Student: A tryptophan in one of the target's loops stands out at this site, among prolines, methionines and leucines. The target is SufT, an Fe-S protein maturation auxiliary factor from the Bacteroidota/Chlorobiota group.

Target sequence: MSRERTPKEQELFLKLKGVIDPELMVNIIDLGLVYDVKIDEEKNIIHVEMTLTSPGCPMGDMIMEDIKQLIINNYTEYEPDIQLIWNPPWTLENLTEDGKRFLNR

Starting minibinder: MSRKARRLRRRLFRLLDRAEREASRDPKAFVAIARKLARLFILYRHGVYDVPEEDDENIDVSDVGDVSEYYQNAHIDGVNYVREILEQQ

A model of the two together, with the target as the first chain:
Amino acid sequence: MSRERTPKEQELFLKLKGVIDPELMVNIIDLGLVYDVKIDEEKNIIHVEMTLTSPGCPMGDMIMEDIKQLIINNYTEYEPDIQLIWNPPWTLENLTEDGKRFLNR
Amino acid sequence: MSRKARRLRRRLFRLLDRAEREASRDPKAFVAIARKLARLFILYRHGVYDVPEEDDENIDVSDVGDVSEYYQNAHIDGVNYVREILEQQ
């Protein structure tokens, strides 16, 4: 998590709660899948660094497409750049308290 | 392997068998089962075995919308992955 998110970056981070992992039915913020959001105002690019719960997770393309559409629809001047990373790997420690509750329900 | 781990592993195999039967019969039931399977598998894989007992016979399908071929195929891939991993143990 970036300690120095701008207000616009923080707004986007919160909007990403609208993106659901369709396998787990938990939003990607509460799953802890989003490692960073950065808005490059000079190049008009929005970078999202994220992971998945495992390399075998079949929902990656759906999730990334949902993020792209969210950015296109809400930040129309910006090109989305979604980067999928595997290090560090996702663990249960990535979950927020709400994410733990949602996953164990 | 602990008693709770063995119980959860057996439950996962039962859910796998059901998902595979429903995949061609009832797409909404299949997706609902696949979702439950995915949640329990992640807990099992990370060593969390003390999970609430639930009635797997009456899985709620009310939150499952229309099931496109693409969406169903993604869940089929997930079910196959779970079986592959469990059978390596």
């Amino acid at each position: 998590m970036s300690r120095e998110r701008t207000p616009k970056e923080q707004e986007l981070f919160l909007k990403l709660k609208g993106v659901i992992d369709p396998e787990l039915m938990v939003n990607i913020i509460d799953l802890g899948l989003v490692y960073d959001v950065k808005i490059d105002e000079e190049k008009n690019i929005i970078h999202v660094e994220m992971t998945l719960t495992s390399p075998g997770c079949p929902m990656g393309d759906m999730i990334m497409e949902d993020i792209k559409q969210l950015i296109i629809n809400n930040y129309t001047e910006y090109e989305p750049d979604i980067q999928l990373i595997w290090n560090p790997p996702w663990t249960l420690e990535n979950l927020t308290e709400d994410g733990k509750r949602f996953l164990n329900r | 392997m602990s008693r709770k781990a063995r119980r959860l592993r057996r439950r996962l195999f039962r859910l796998l068998d059901r998902a595979e039967r429903e995949a061609s019969r009832d797409p909404k039931a299949f997706v609902a089962i696949a979702r439950k399977l995915a949640r329990l598998f992640i807990l099992y894989r990370h060593g969390v075995y003390d999970v609430p007992e639930e009635d797997d016979e009456n899985i709620d399908v009310s939150d499952v919308g229309d099931v496109s071929e693409y969406y169903q195929n993604a869940h089929i891939d997930g079910v196959n992955y779970v079986r592959e991993i469990l059978e390596q143990q």

Tutor: That tryptophan is the target's W90. All structures and binding effects here are computational estimates, still to be confirmed by experiment. Each variant is compared with the working design, initially this starting sequence.

Student: What does A74→F do in the binder's third helix?

Tutor: It gives a poorer predicted binder. A74 rests against the target's M59, whereas the variant has no reliable placement. A phenyl ring may be too bulky where a methyl group fits.

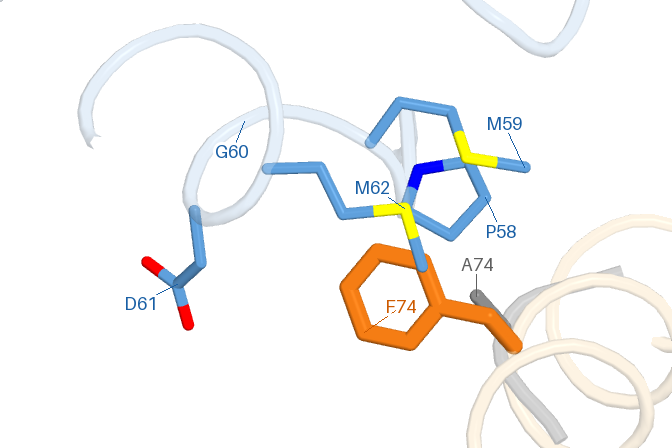
A74→F overlaid on the earlier pose near target P58, M59 and M62, with the old side chain gray, the new orange and target residues blue. These views use one predicted model apiece and draw its polar contacts as dashes; only those that persist from model to model count as bonds in the text.

Student: And next door, H75→I?

Tutor: Predicted binding is reduced. H75 lies against the target's E23 and M59, and with isoleucine the pose becomes uncertain. A branched side chain may substitute badly for a flat ring.

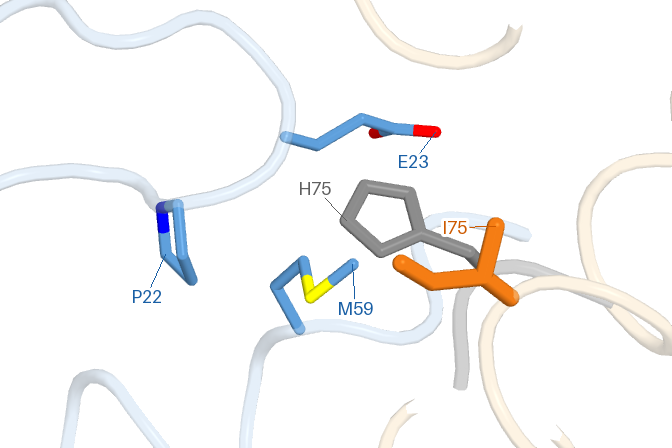
H75→I overlaid on the earlier pose near target P22, E23 and M59.

Student: How about H75→Y?

Tutor: This is also a poorer predicted binder. Histidine's contacts with target E23 and M59 give way to an unsettled pose, so having a ring is evidently not enough.

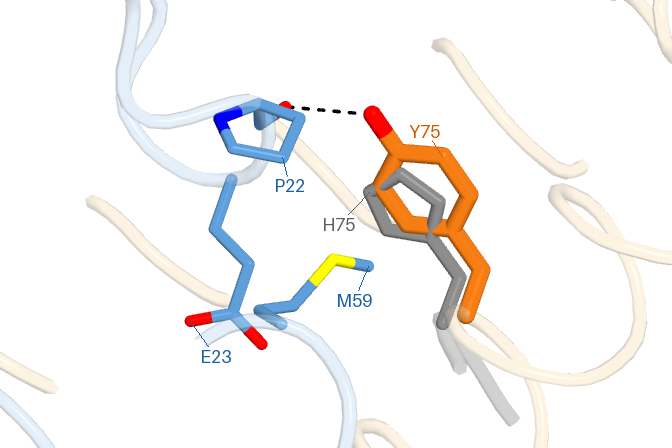
H75→Y beside target P22, E23 and M59.

Student: Suppose R35→Y and R39→Y, in the second helix, accompany H75→T.

Tutor: Predicted binding is reduced. Originally R35 touches target M25, while R39 meets L24 and L103 near the positive R105. Tyrosine removes that like-charge pairing, but the variant has no dependable pose, and any of the three changes could be responsible.

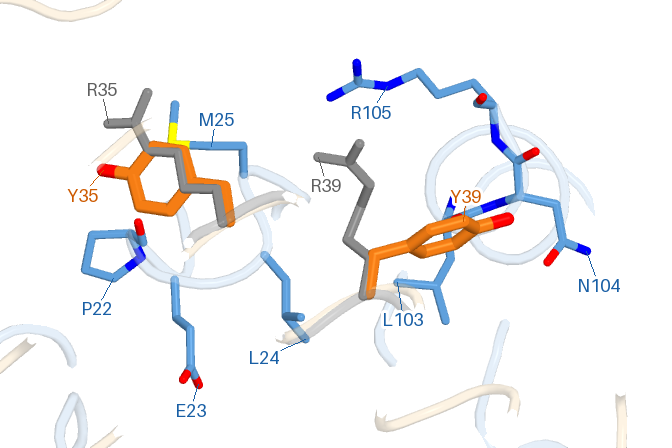
R35→Y and R39→Y overlaid on the earlier pose near target M25, L24, L103 and R105.

Student: What about L43→E in the second helix, E54→N in the following loop and Y71→K in the third helix?

Tutor: They make a poorer predicted binder. L43 and E54 only graze the target, but Y71 covers its P22 and M62 and hydrogen-bonds to the P22 backbone. Losing that ring is a plausible cause, though no trustworthy pose emerges to check.

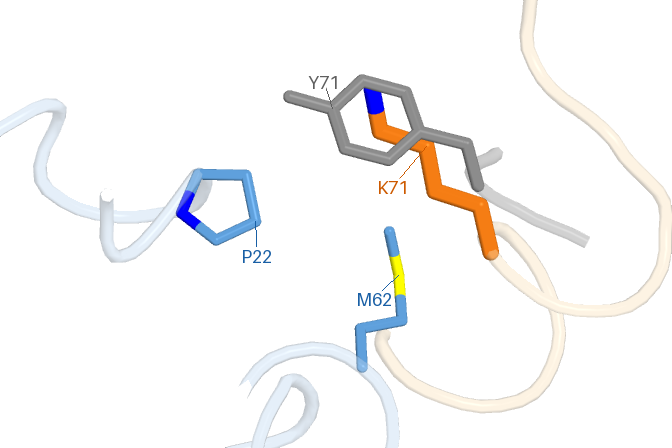
Y71→K beside target P22 and M62.

Student: And R35→W with L43→E and, in the third helix, Y81→S?

Tutor: Predicted binding is reduced, and the placement is doubtful. The changes alter the side chain on target M25, put a charge near L103 and remove the ring lying on G56. Their effects cannot be separated.

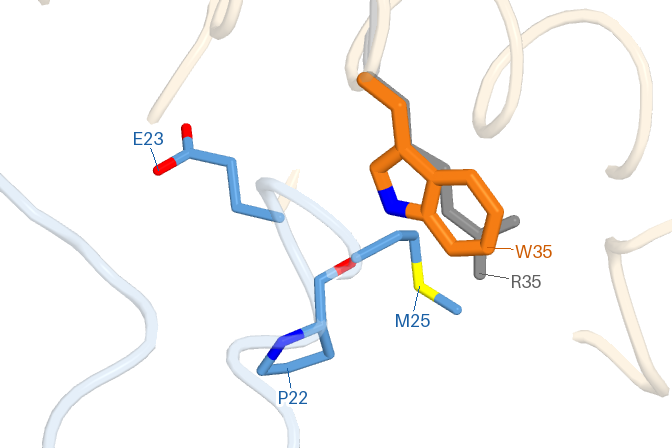
R35→W overlaid on the earlier pose near target P22, E23 and M25.

Student: What if E54→H is paired with H75→Y?

Tutor: The pair gives a poorer predicted binder, without a credible pose. E54 only brushes target R105, and replacing it fails to rescue a tyrosine that is already unfavorable alone.

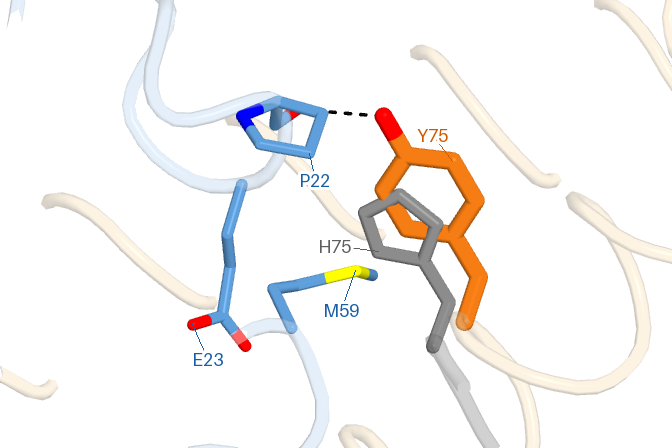
H75→Y beside target P22, E23 and M59.

Student: How does L8→M, in the first helix, fare with Y71→F and Y81→S?

Tutor: Predicted binding is reduced. L8 has no stable target contact. Phenylalanine lacks Y71's hydroxyl, the likely donor to target P22, and serine offers G56 less surface. Either loss could matter, but the pose is too uncertain to tell.

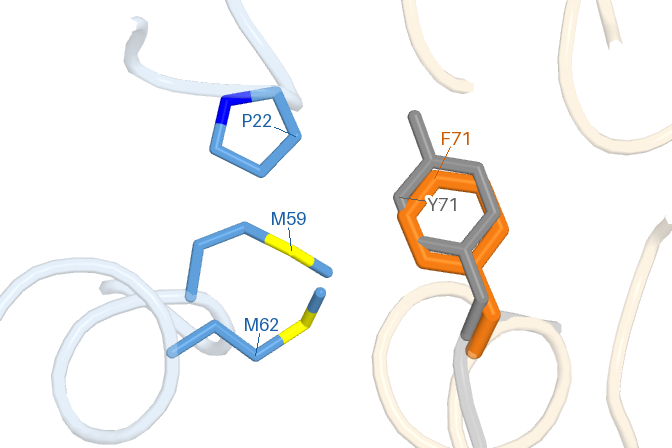
Y71→F beside target P22, M59 and M62.

Student: And the loop changes P52→G and E54→S, with Y71→N?

Tutor: The result is a poorer predicted binder with no clear placement. P52 and E54 sit at the fringe, by target N104 and R105. Glycine may loosen the loop, and asparagine is probably too small to cover P22 and M62. The starting sequence remains the working design.

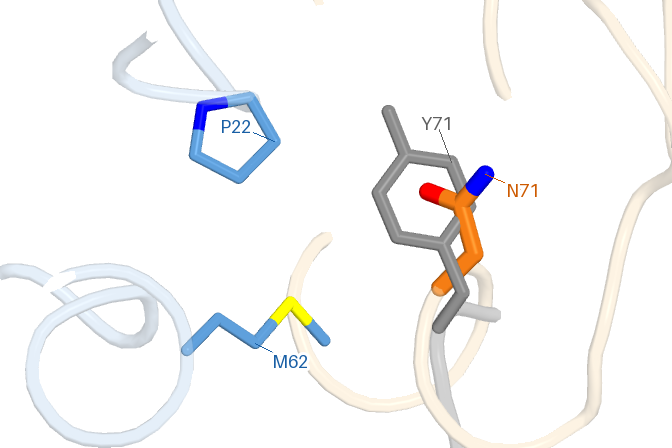
Y71→N overlaid on the earlier pose near target P22 and M62.

Student: What comes of K4→A in the first helix, with P52→E and H75→F?

Tutor: Predicted binding is greatly improved, and all three enter the working design. Neither A4 nor E52 holds a steady target contact. F75 keeps histidine's partners, target E23 and M59, and the binder's R35 gains contact with E23.

Phenylalanine may suit the methionine because it is flat, unlike isoleucine, and lacks tyrosine's hydroxyl. It is the likeliest contributor, though no variant isolates it.

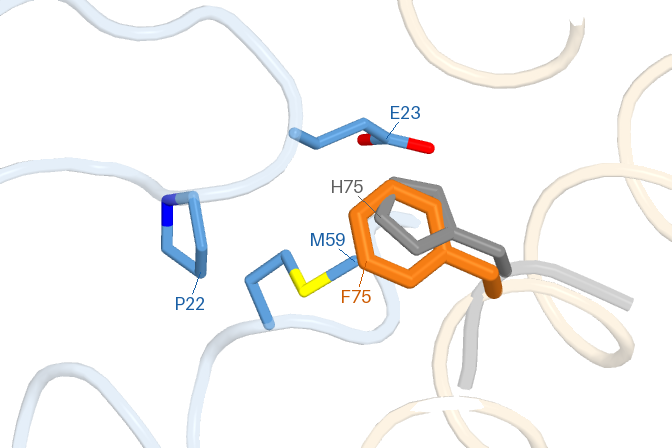
H75→F beside target P22, E23 and M59.

Student: What about D50→E in the loop and Y70→K in the third helix?

Tutor: This is a better predicted binder, and both changes carry forward. Position 50 has no lasting target contact either way, and K70 only skims the M62 that tyrosine packs against. The contacts do not explain the gain.

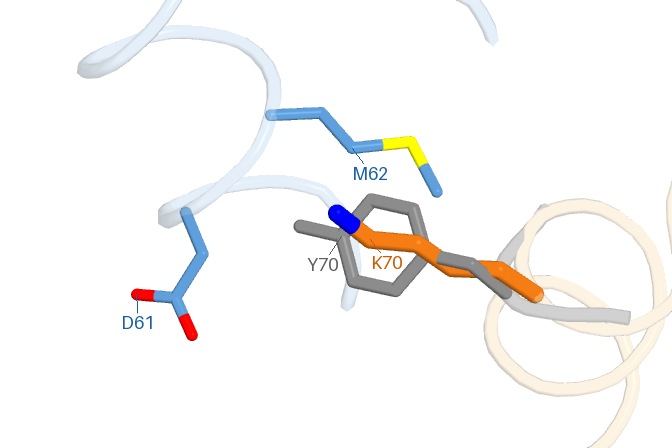
Y70→K beside target D61 and M62.

Student: And H46→F, in the second helix?

Tutor: Predicted binding is improved, so F46 joins the working design. Histidine contacts the target's W90 and L92; phenylalanine keeps both and adds T91. This single change suggests that a nonpolar ring better matches the tryptophan and leucine surface.

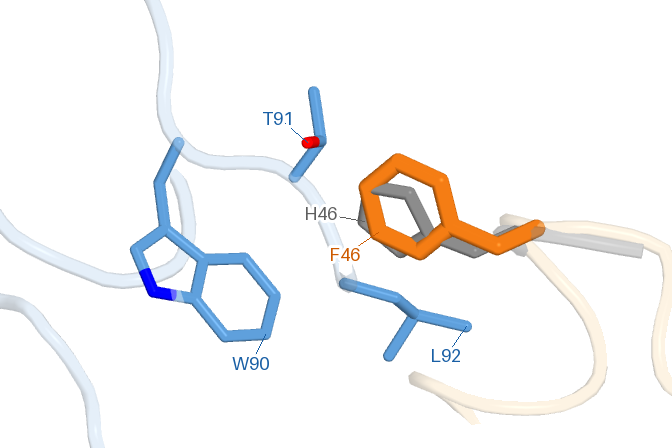
H46→F beside target W90, T91 and L92.

Student: How about I42→L, in the same helix, with K70→R?

Tutor: Predicted binding is essentially unchanged, and the working design stays as it is. Leucine retains target L24 and W90 but trades T53 for L103, while arginine makes fuller contact with M62. Both conservative changes may be tolerated, or their effects may cancel.

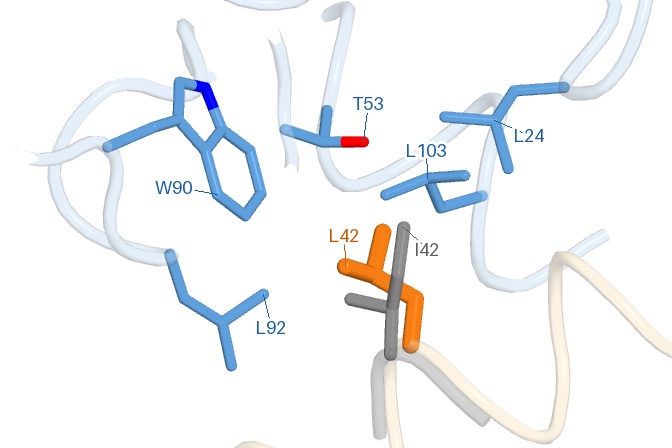
I42→L among target L24, T53, W90 and L103.

Student: What happens with R45→Y, also in the second helix, and Y81→D?

Tutor: They yield a poorer predicted binder. In the working design, R45 hydrogen-bonds to the target's T53 backbone; tyrosine makes no consistent contact. D81 also hardly reaches G56, whose missing side chain leaves backbone for a ring to lie on. Both losses could contribute.

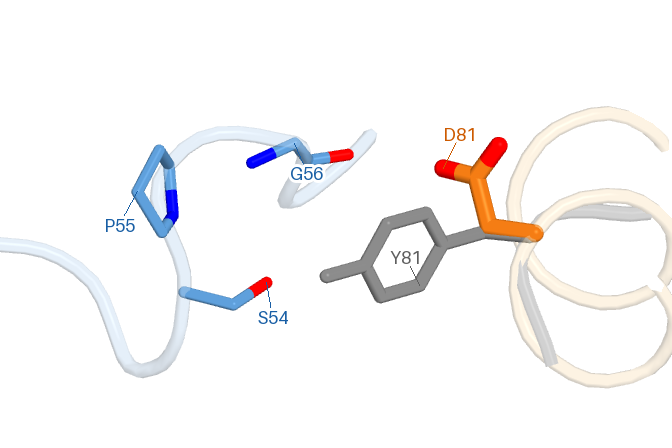
Y81→D beside target S54, P55 and G56.

Student: And R35→E on its own?

Tutor: Predicted binding is sharply reduced. In the working design, R35 hydrogen-bonds to the target's P22 backbone and packs against E23 and M25. Glutamate keeps only M25 of these and forms a salt bridge with target R105, while the binder's R39 again lies near that positive charge.

Glutamate cannot donate a hydrogen bond to a backbone carbonyl, and it may repel E23. The new salt bridge apparently falls well short of compensating.

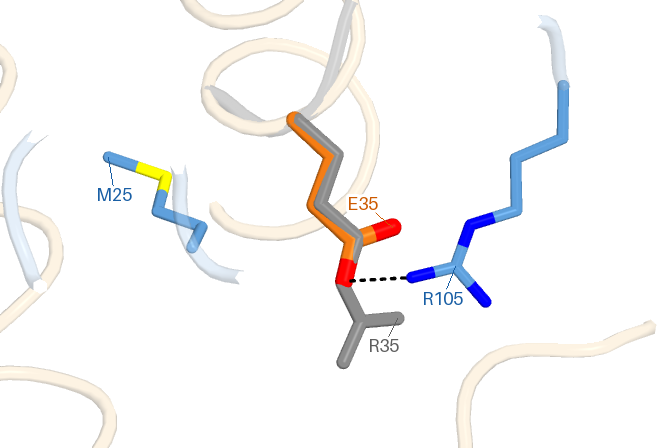
R35→E near target M25 and R105, with the old binder overlaid on the new pose.

Student: What about R45→K and F46→N, plus Q72→Y in the third helix?

Tutor: That variant is a poorer predicted binder. Lysine keeps the charge but loses the bond to target T53, just grazing S54. N46 touches L92 but gives up W90 and T91, and position 72 has no steady contact either way. The two losses probably matter, in unknown proportions.

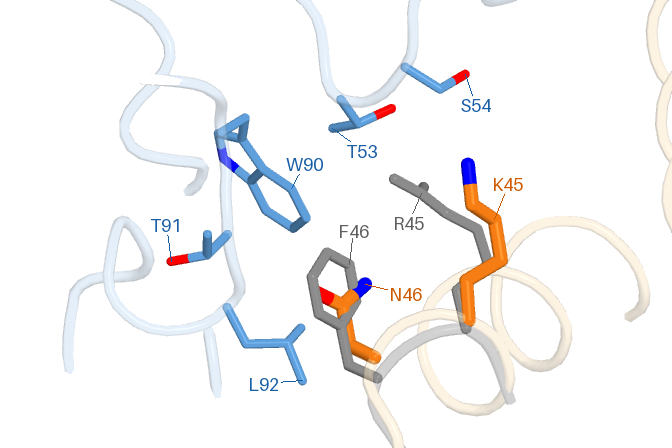
R45→K and F46→N near target T53, S54, W90, T91 and L92.

Student: And R35→F with D77→K in the third helix?

Tutor: Predicted binding is greatly reduced, with no convincing pose. D77 has only glancing contact with target P58, whereas phenylalanine lacks the charge and hydrogen-bond donors that R35 presents to E23 and P22. That makes position 35 the likelier cause, although the charge reversal at 77 could contribute.

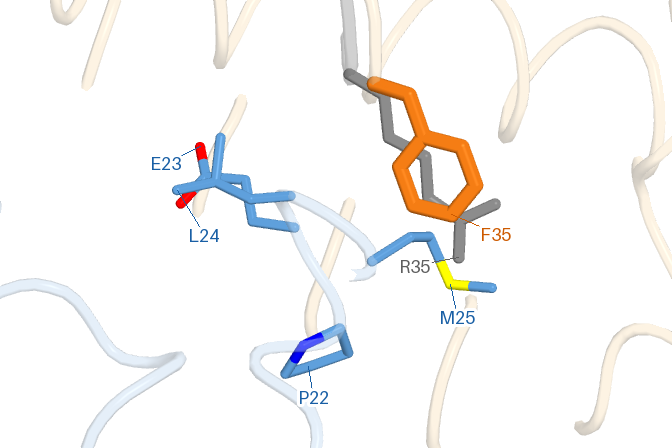
R35→F beside target P22, E23, L24 and M25.

Student: Which design comes out best overall?

Tutor: The one carrying K4→A, H46→F, D50→E, P52→E, Y70→K and H75→F. It is a far better predicted binder than the start, with a confidently modelled interface.

Final sequence: MSRAARRLRRRLFRLLDRAEREASRDPKAFVAIARKLARLFILYRFGVYEVEEEDDENIDVSDVGDVSEKYQNAFIDGVNYVREILEQQ

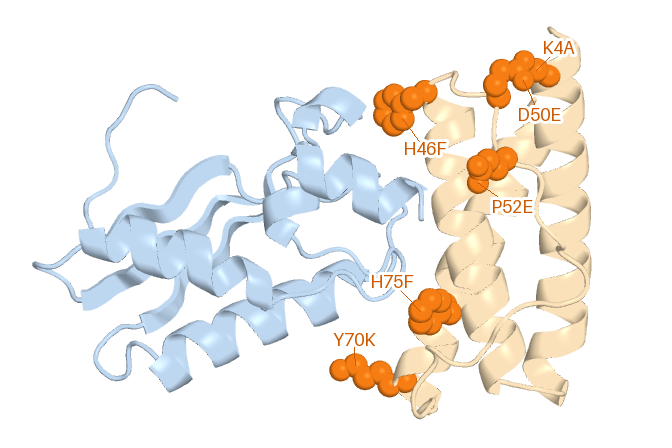
The final complex, with the target pale blue, the binder pale orange and side chains that differ from the start as orange spheres.

Student: So what does this target want from a binder?

Tutor: The predictions favor two helices presenting nonpolar surfaces, with arginines reaching the target's backbone. On the second helix, that means F46 against target W90, T91 and L92, and a branched hydrophobic residue at 42 against L24 and W90. R35 and R45 bond to the backbones of P22 and T53, while A38 and R39 rest on E23 and L103.

On the third helix, the predictions favor a small residue at 74 against target M59, F75 across P22, E23 and M59, Y71 over P22 and M62, and Y81 on G56. Support for the two tyrosines and R45 comes only from combined changes.

The predictions argue against a bulky ring at 74, isoleucine or tyrosine at 75, and a small polar residue at 46. Most of all, they favor keeping R35, even when a replacement offers a new salt bridge.